Mutating an antibody Fv against a Variovorax response regulator

The target is a response regulator of citrate/malate metabolism from an unclassified Variovorax, possibly just one domain of the protein. All structures and binding effects here come from computation, with no measurements behind them.

Target sequence: MPLITFVAEDSEIVLDALIQALERLVQARVIGTATTAADSIAWLVANAEEWDLAVIDLYLNQGTGLEILTAVAERLPWQRVAILAIDPADPVRETCLSLGANAVFDKSTQLESFIEFCGRAGKSASTL

Starting Fv: VH: QVQLVESGGGLIQPGGSLRLSCAASGFTFSKYLMSWVRQAPGKGLEWVSVITNKDITRYADSVKGRFTISRDNSKNTLYLQMNSLRAEDTAVYYCARVMSPSGYFDYWGQGTLVTVSS VL: QSALTQPPSASGSPGQSVTISCTGTSSDFGDDEYVSWYQQHPGKAPKLMIYEDSKRPSGVPDRFSGSKSGNTASLTVSGLQAEDEADYYCSSASFRLRAYVFGGGTKLTVL

Predicted structure:
Amino acid sequence: MPLITFVAEDSEIVLDALIQALERLVQARVIGTATTAADSIAWLVANAEEWDLAVIDLYLNQGTGLEILTAVAERLPWQRVAILAIDPADPVRETCLSLGANAVFDKSTQLESFIEFCGRAGKSASTL
Amino acid sequence: QVQLVESGGGLIQPGGSLRLSCAASGFTFSKYLMSWVRQAPGKGLEWVSVITNKDITRYADSVKGRFTISRDNSKNTLYLQMNSLRAEDTAVYYCARVMSPSGYFDYWGQGTLVTVSS
Amino acid sequence: QSALTQPPSASGSPGQSVTISCTGTSSDFGDDEYVSWYQQHPGKAPKLMIYEDSKRPSGVPDRFSGSKSGNTASLTVSGLQAEDEADYYCSSASFRLRAYVFGGGTKLTVL
């Protein structure tokens, strides 16, 4: 069963790379994308019964991933939210987690950990 | 102080129906996920159903199609409609508050007994 | 059989430590699949003892501790007291099953 996935990312190049990684390595199905916090919230709330995973860039064209986190804080526990950021400092990481993110990953250095998180196959992460 | 009080349990024949209620107080009920968890006599805990604050529901496979969870936020009350009852549904039914997103049960009621027997 | 495996019983003498295990399948207990632990005395409702693998709610003594490594979670009760005699259940929200799951329970006896 594919992991029904939403991605919030304002860079077309990064978005294409994320979709390829998710669909090839995790067997995810990306069914929605947005470039702003407002559009992300609208999509995630409208599709609250459908998505399994939200992959959210912390900094977007308009708004932040913190706004998105707040809007989806009260969800089923198997609805996972991952925050991606470049070089997330500890205060930023702790804020994201306190607002309900399941995990925070550095976009440039933690791709393998991100894929393991998405796949729930932690013992197979060595094969990526 | 958080309180959860279940009611509506009793003796019923197989194929019968019961509706359980859970009266909540001491917190803003409409902001929390709520769950039913049951325990057959002498057995372990079994999750039954969960409802979000936006009425999204999920059920254990053993009760799908027979049980319906619902809530009335204006009355601070959680419900479980149980239809087509079977002997294996005999249990103490607990109402529990669910903390999101990690998913744990931080407050529990004392339970109400449902006995399904001829 | 429950999705989480616990030993059916454990025992210790007053003042000692006991560790109760909770084992999932090889695909369980990823970093985001938190484990919680519940204590239940006979005839009583369960009480939350540990959440998010290792955190204690207010009012739970620090002699209760939790940990998780790989697909195994552990509850350790140190400085055992007679009142610790109860059933203990682990629980997780399973992403694979899209369900909450409980272990089968462990009866802790204080000798």

Numbering runs sequentially along each chain rather than by an antibody scheme. Binder residues always carry VH or VL, and the rest belong to the target.

The starting Fv sits over a target loop running from A73 to W78. On the heavy side, VH L33 and VH N53 lie against E74, VH T52 meets L76, and VH I56 reaches the helix residues A48 and E49. In CDR-H3, VH S100 hydrogen-bonds to the loop's backbone and VH P101 rests on R75 and G100. CDR-L3 gathers around P77 and W78, using VL A93, VL F95, VL R98 and VL Y100. Salt bridges join VL R98 to D52, and VL D32 to R80 and R120. This design is the first baseline, and each variant is built on, and compared with, the best one so far.

1. VH I56V with VL A99S is predicted to be advantageous. In CDR-H2, valine covers target A48 and E49 as isoleucine did, with one carbon fewer. In CDR-L3, serine only grazes W78, like the alanine before it. The contacts show no clear reason for the gain, and neither mutation can be credited separately. Both go into the baseline.

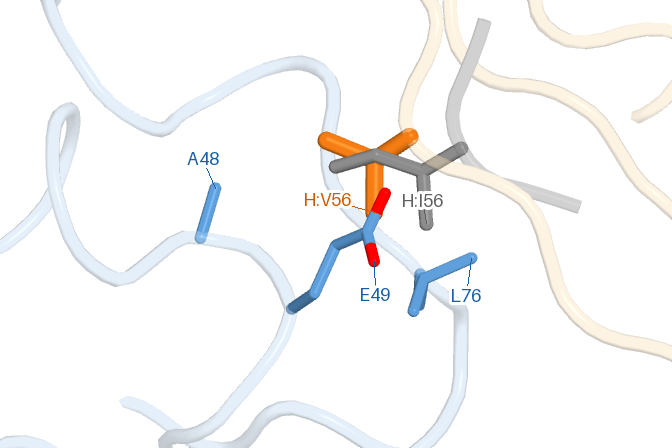
VH I56V near target A48, E49 and L76, with the old side chain in gray, the new one in orange and target residues in blue. Here and below, any dashes link polar atoms that lie close in one sampled model; some don't hold up in repeat predictions, and the text doesn't count them.

2. The combination of VL D31L, VL A93Y and VL F95H is expected to hurt. Leucine in CDR-L1 cannot keep the salt bridge that VL D31 makes with target R120. The bulky VL Y93 lies on W78 where alanine met P77, while VL H95 stays against W78 and R80 and adds a hydrogen bond to R80. The whole pose shifts: VH L33 moves from E74 to L76 and P77, and VH N53 loses E74 too. The missing charge or the added bulk could be responsible, and the baseline stays put.

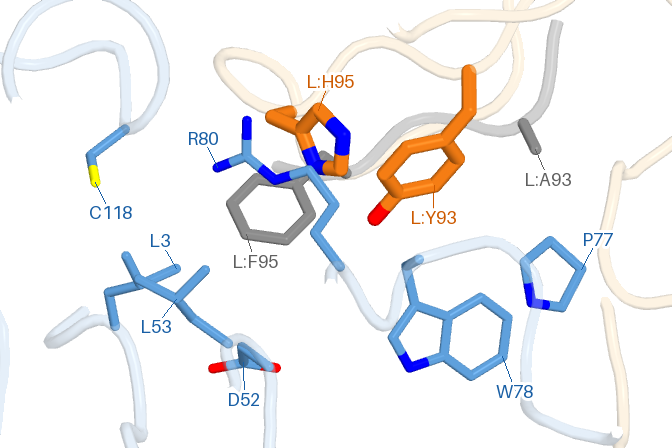
VL F95H and VL A93Y with target residues including P77, W78 and R80.

3. Together, VH R58S, VL D31E and VL F95Y are expected to help. Glutamate keeps the salt bridge to target R120, and its longer chain now also lies against that arginine, as does the neighboring VL D32. Tyrosine preserves the aromatic contact with W78 and R80. Serine in CDR-H2 gives up the arginine's contact with L76 and its hydrogen bond to the E49 backbone, but still touches W78. A closer fit around R120 plausibly contributes, though the effects cannot be separated. All three are carried forward.

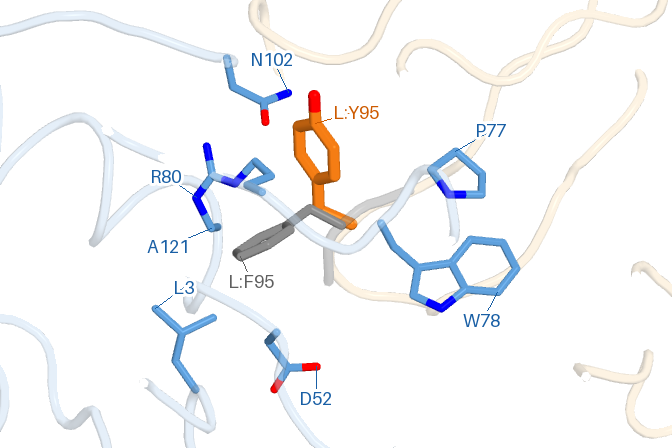
VL F95Y with target residues including W78, R80 and A121.

4. On its own, VL R98V is predicted to be severely damaging. The arginine in CDR-L3 lies along target M1 and W78 and forms a salt bridge with D52, whereas the valine variant has no reliable docking arrangement. Arginine offers both a long aliphatic stem and a charged tip, and a short, neutral side chain probably cannot do both jobs. The baseline keeps VL R98.

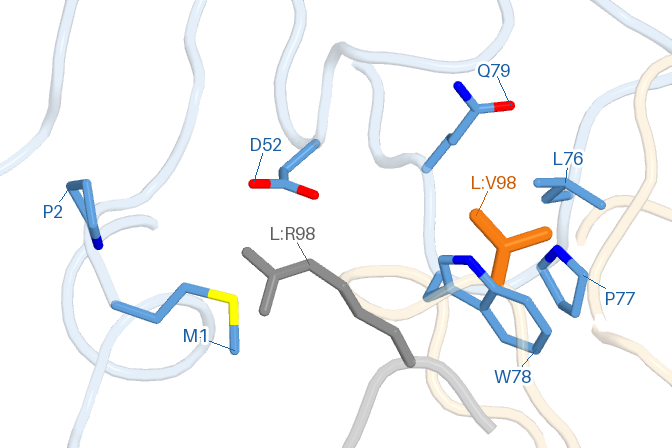
VL R98V, laid onto the earlier design's pose, near target M1, D52 and W78.

5. A variant carrying VH L33M, VH S100E and VL R98Y is expected to hurt badly. The complex cannot be placed with confidence, so there are no new contacts to read. Tyrosine removes the charge that pairs with target D52, glutamate puts an acid near E74 where serine sat lightly, and methionine replaces the leucine lying on E74. Losing VL R98 might suffice, given variant 4, which leaves the VH mutations hard to judge. None is kept.

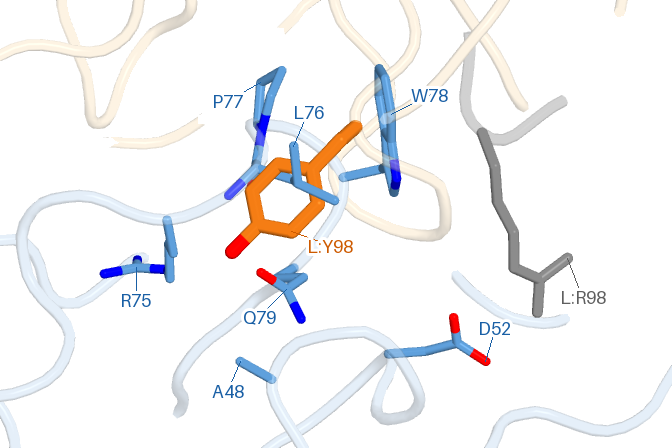
VL R98Y, overlaid on the earlier design's pose, near target D52, P77 and W78.

6. VH L33R, in CDR-H1, is predicted to be strongly damaging. Where leucine simply rests against target E74, arginine makes a salt bridge with it and a hydrogen bond to the R75 backbone. CDR-H2 changes its hold as well: VH T52 loses L76 and VH V56 loses E49, while VH T57 gains hydrogen bonds to E49 and VH K54 meets E74. The new polar contacts may not repay the disturbed packing and the cost of taking a charge out of water. An obvious charge partner is no guarantee of a gain, and leucine stays.

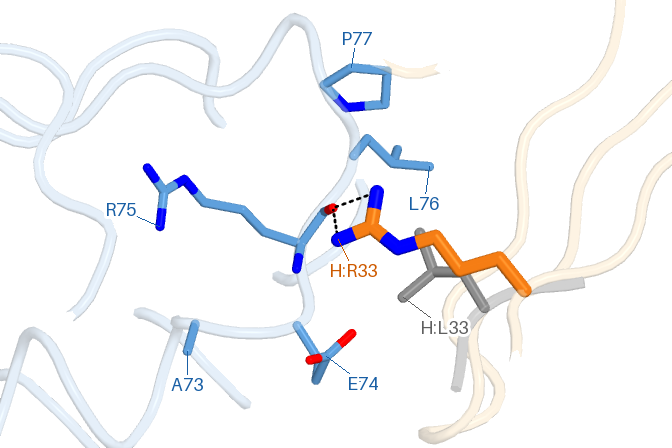
VH L33R beside target E74, R75 and L76.

7. Pairing VL Y95S with VL R96G is expected to hurt a great deal. In the baseline, the tyrosine lies against target W78 and R80 and the arginine touches S124. With both side chains cut back, no dependable pose emerges. Serine cannot supply the ring's broad surface, and glycine may loosen CDR-L3, but this variant cannot tell those explanations apart. It is dropped.

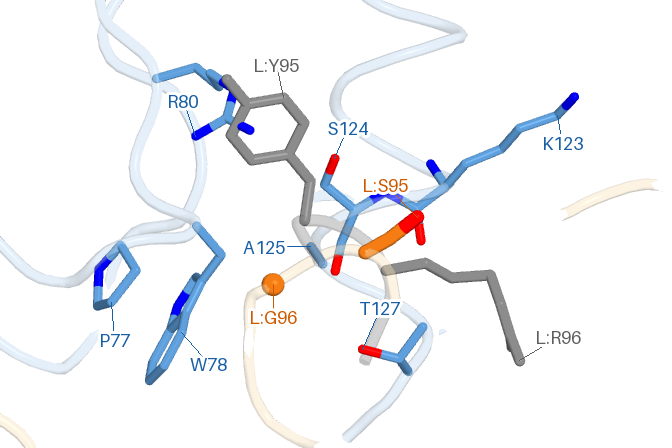
VL Y95S and VL R96G with target residues including W78, R80 and S124.

8. VH L33F, VH T57K and VL R98Q are jointly predicted to be damaging. Phenylalanine spreads from target E74 onto R75, and VH K57 hydrogen-bonds to E49 through its own backbone, where threonine had little contact. Glutamine still lies on W78, but it loses M1 and trades the D52 salt bridge for a neutral hydrogen bond. VH V56 also lets go of L76, and VH S58 of W78. Keeping a polar link to D52 may be why this fares less badly than the valine variant, although the other mutations blur that comparison. The baseline is unchanged.

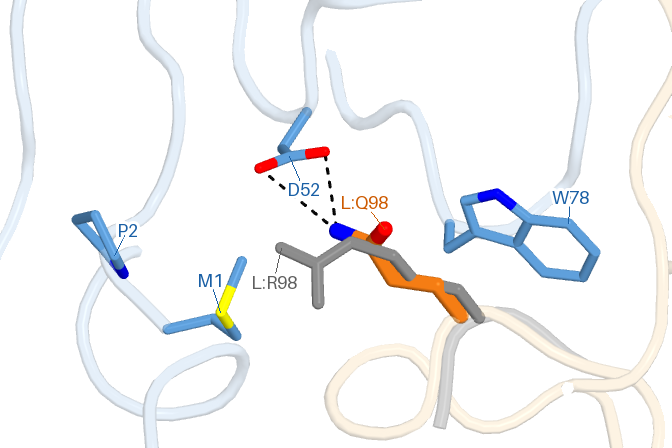
VL R98Q near target M1, D52 and W78.

9. The pair VH D55E and VH S100T is predicted to be tolerated, with no real gain or loss. The aspartate in CDR-H2 only brushes target E49, and glutamate finds no lasting contact. Threonine skims A73, E74 and R75 much as serine does. Elsewhere VH V50 picks up W78 and VL A93 loses P77. Conservative swaps at lightly engaged positions seem to matter little here, and neither is adopted.

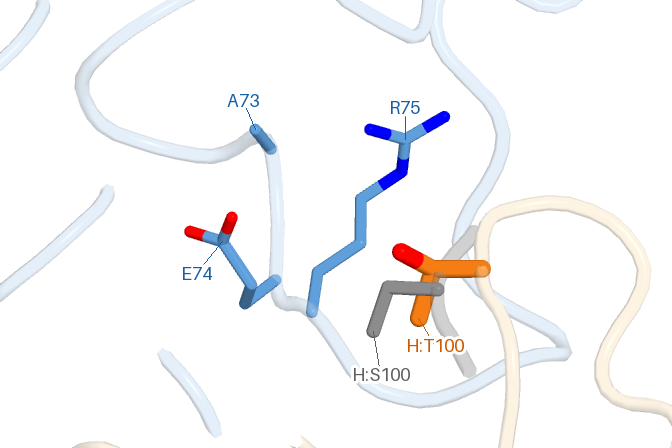
VH S100T beside target A73, E74 and R75.

10. With VH T57A and VL R98P, the effect is predicted to be heavily damaging. Alanine gives up only a faint contact with target E49. Proline still touches W78 but loses M1 and the D52 salt bridge, and it may also constrain CDR-L3. New contacts between VL R96 and R120 do not rescue the design. The proline is the likelier culprit, since every variant lacking VL R98 has fallen behind. Both mutations are discarded.

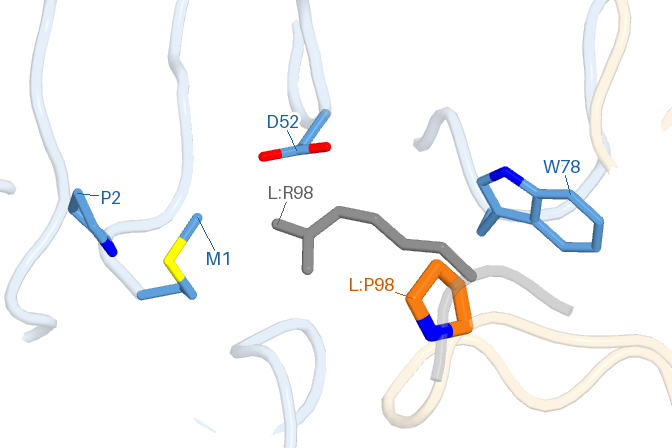
VL R98P near target M1, D52 and W78.

11. VL Y100F is predicted to be advantageous. The ring stays on target P77 and W78, and only its hydroxyl is gone. Around it, VH V50 gains contact with W78, VH P101 with R75, and VH S100 hydrogen-bonds to the A73 backbone. A purely nonpolar ring probably suits this proline and tryptophan surface better and lets the heavy chain settle closer. As a lone mutation it earns the credit, and it joins the baseline.

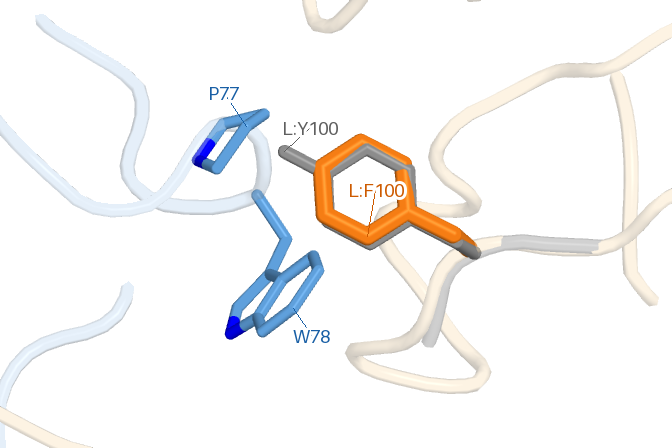
VL Y100F against target P77 and W78.

12. Combining VH P101A with VL Y95G is expected to hurt severely. The baseline proline sits on target R75 and G100, and the tyrosine spans W78, R80 and A121, but the variant yields no trustworthy pose. Both mutations remove contact surface and allow more backbone freedom, one in CDR-H3 and one in CDR-L3. Either could account for the loss, and the baseline retains both residues.

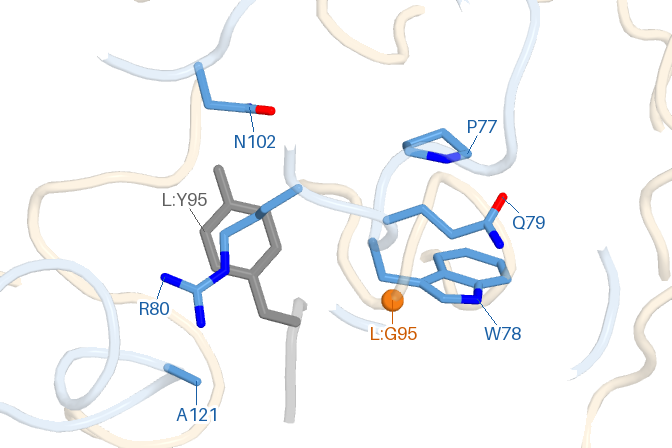
VL Y95G, placed on the earlier design's pose, near target W78, R80 and A121.

13. The single mutation VH G103L is predicted to be very damaging. This CDR-H3 glycine makes only glancing contact with target P77, yet with leucine the binding mode becomes uncertain. There may be no room for a side chain, or the loop may need a backbone shape that glycine adopts most easily. The contacts cannot settle which, and glycine remains.

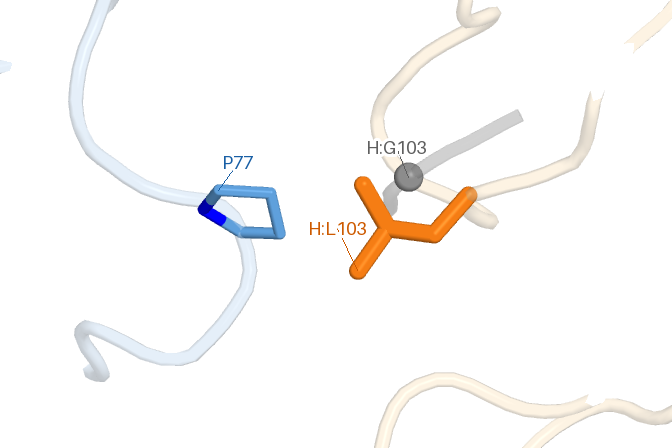
VH G103L next to target P77.

14. VH L33T, VH T52Y and VL Y95L in combination are expected to hurt substantially. VH Y52 extends from the threonine's contact on target L76 across E74 to P77, with hydrogen bonds to the R75 and L76 backbone. However, VH T33 loses E74, VH S100 loses its hydrogen bonds to A73 and R75, and VH V50 leaves W78. VL L95 keeps W78 and A121 but meets D52 instead of R80. The large new tyrosine may displace existing contacts as much as add to them, though no one mutation can be blamed. The set is rejected.

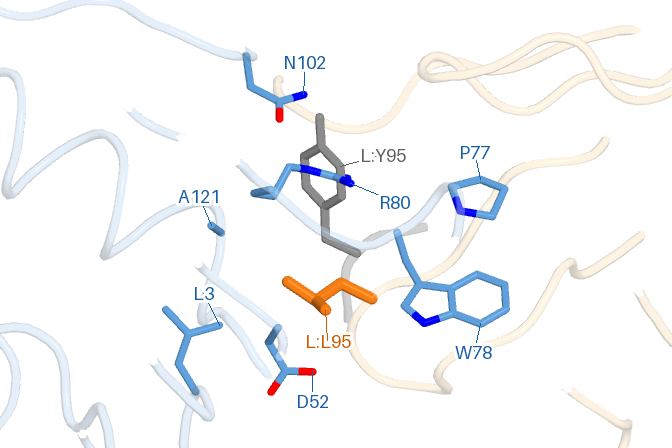
VL Y95L with target residues including D52, W78, R80 and A121.

15. By itself, VL R96G is predicted to be highly damaging. The arginine hardly meets target A121 in this baseline, yet the glycine variant has no convincing pose. Direct contacts do not explain that. Extra flexibility in the loop that presents VL Y95 and VL R98 is a reasonable guess. This mutation could also account for variant 7 without any contribution from VL Y95S. The arginine is retained.

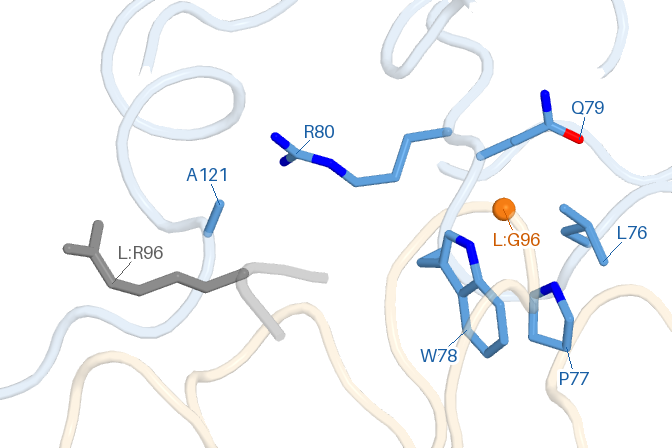
VL R96G, superposed on the earlier design's pose, near target W78, R80 and A121.

The best design overall is variant 11, which carries VH I56V and VH R58S along with VL D31E, VL F95Y, VL A99S and VL Y100F. It is predicted to bind far better than the start, and its interface is modelled with confidence.

Final Fv: VH: QVQLVESGGGLIQPGGSLRLSCAASGFTFSKYLMSWVRQAPGKGLEWVSVITNKDVTSYADSVKGRFTISRDNSKNTLYLQMNSLRAEDTAVYYCARVMSPSGYFDYWGQGTLVTVSS VL: QSALTQPPSASGSPGQSVTISCTGTSSDFGEDEYVSWYQQHPGKAPKLMIYEDSKRPSGVPDRFSGSKSGNTASLTVSGLQAEDEADYYCSSASYRLRSFVFGGGTKLTVL

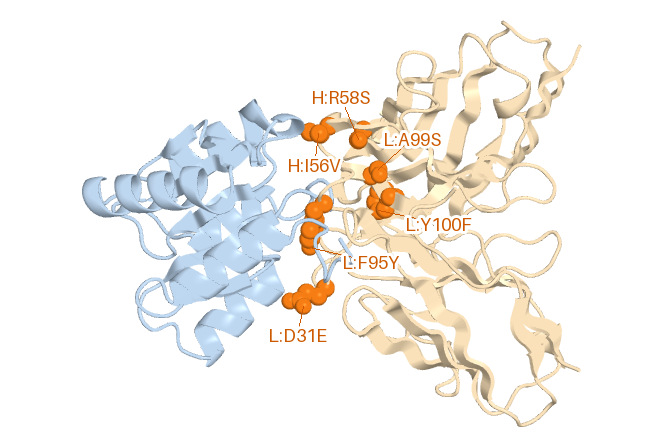
The whole final complex, with the target in pale blue, the binder in pale orange and side chains that differ from the start as orange spheres.

For this target, the predictions favor a snug, largely nonpolar cradle around P77 and W78. VL F100 and VL Y95 supply the rings, supported by VL A93, VH W47, VH V50 and VH S58. The preference for phenylalanine over tyrosine at VL 100 is shown by a lone mutation, while the case for tyrosine at VL 95 rests on combined ones. On the flanks, the predictions favor arginine at VL 98, lying along W78 and pairing with D52, and acids at VL 31 and VL 32 facing R120.

Along target A73 to L76, the favored side chains are modest ones: VH L33 on E74, VH T52 and VH V56 on L76, and VH S100 bonding to the backbone beside VH P101. The predictions argue against removing the charge at VL 98, forcing a salt bridge to E74 with arginine at VH 33, adding bulk at VH G103, or putting glycine at VL 96. Those last two positions make little direct contact, so a residue can matter to the predicted fit while scarcely reaching the target.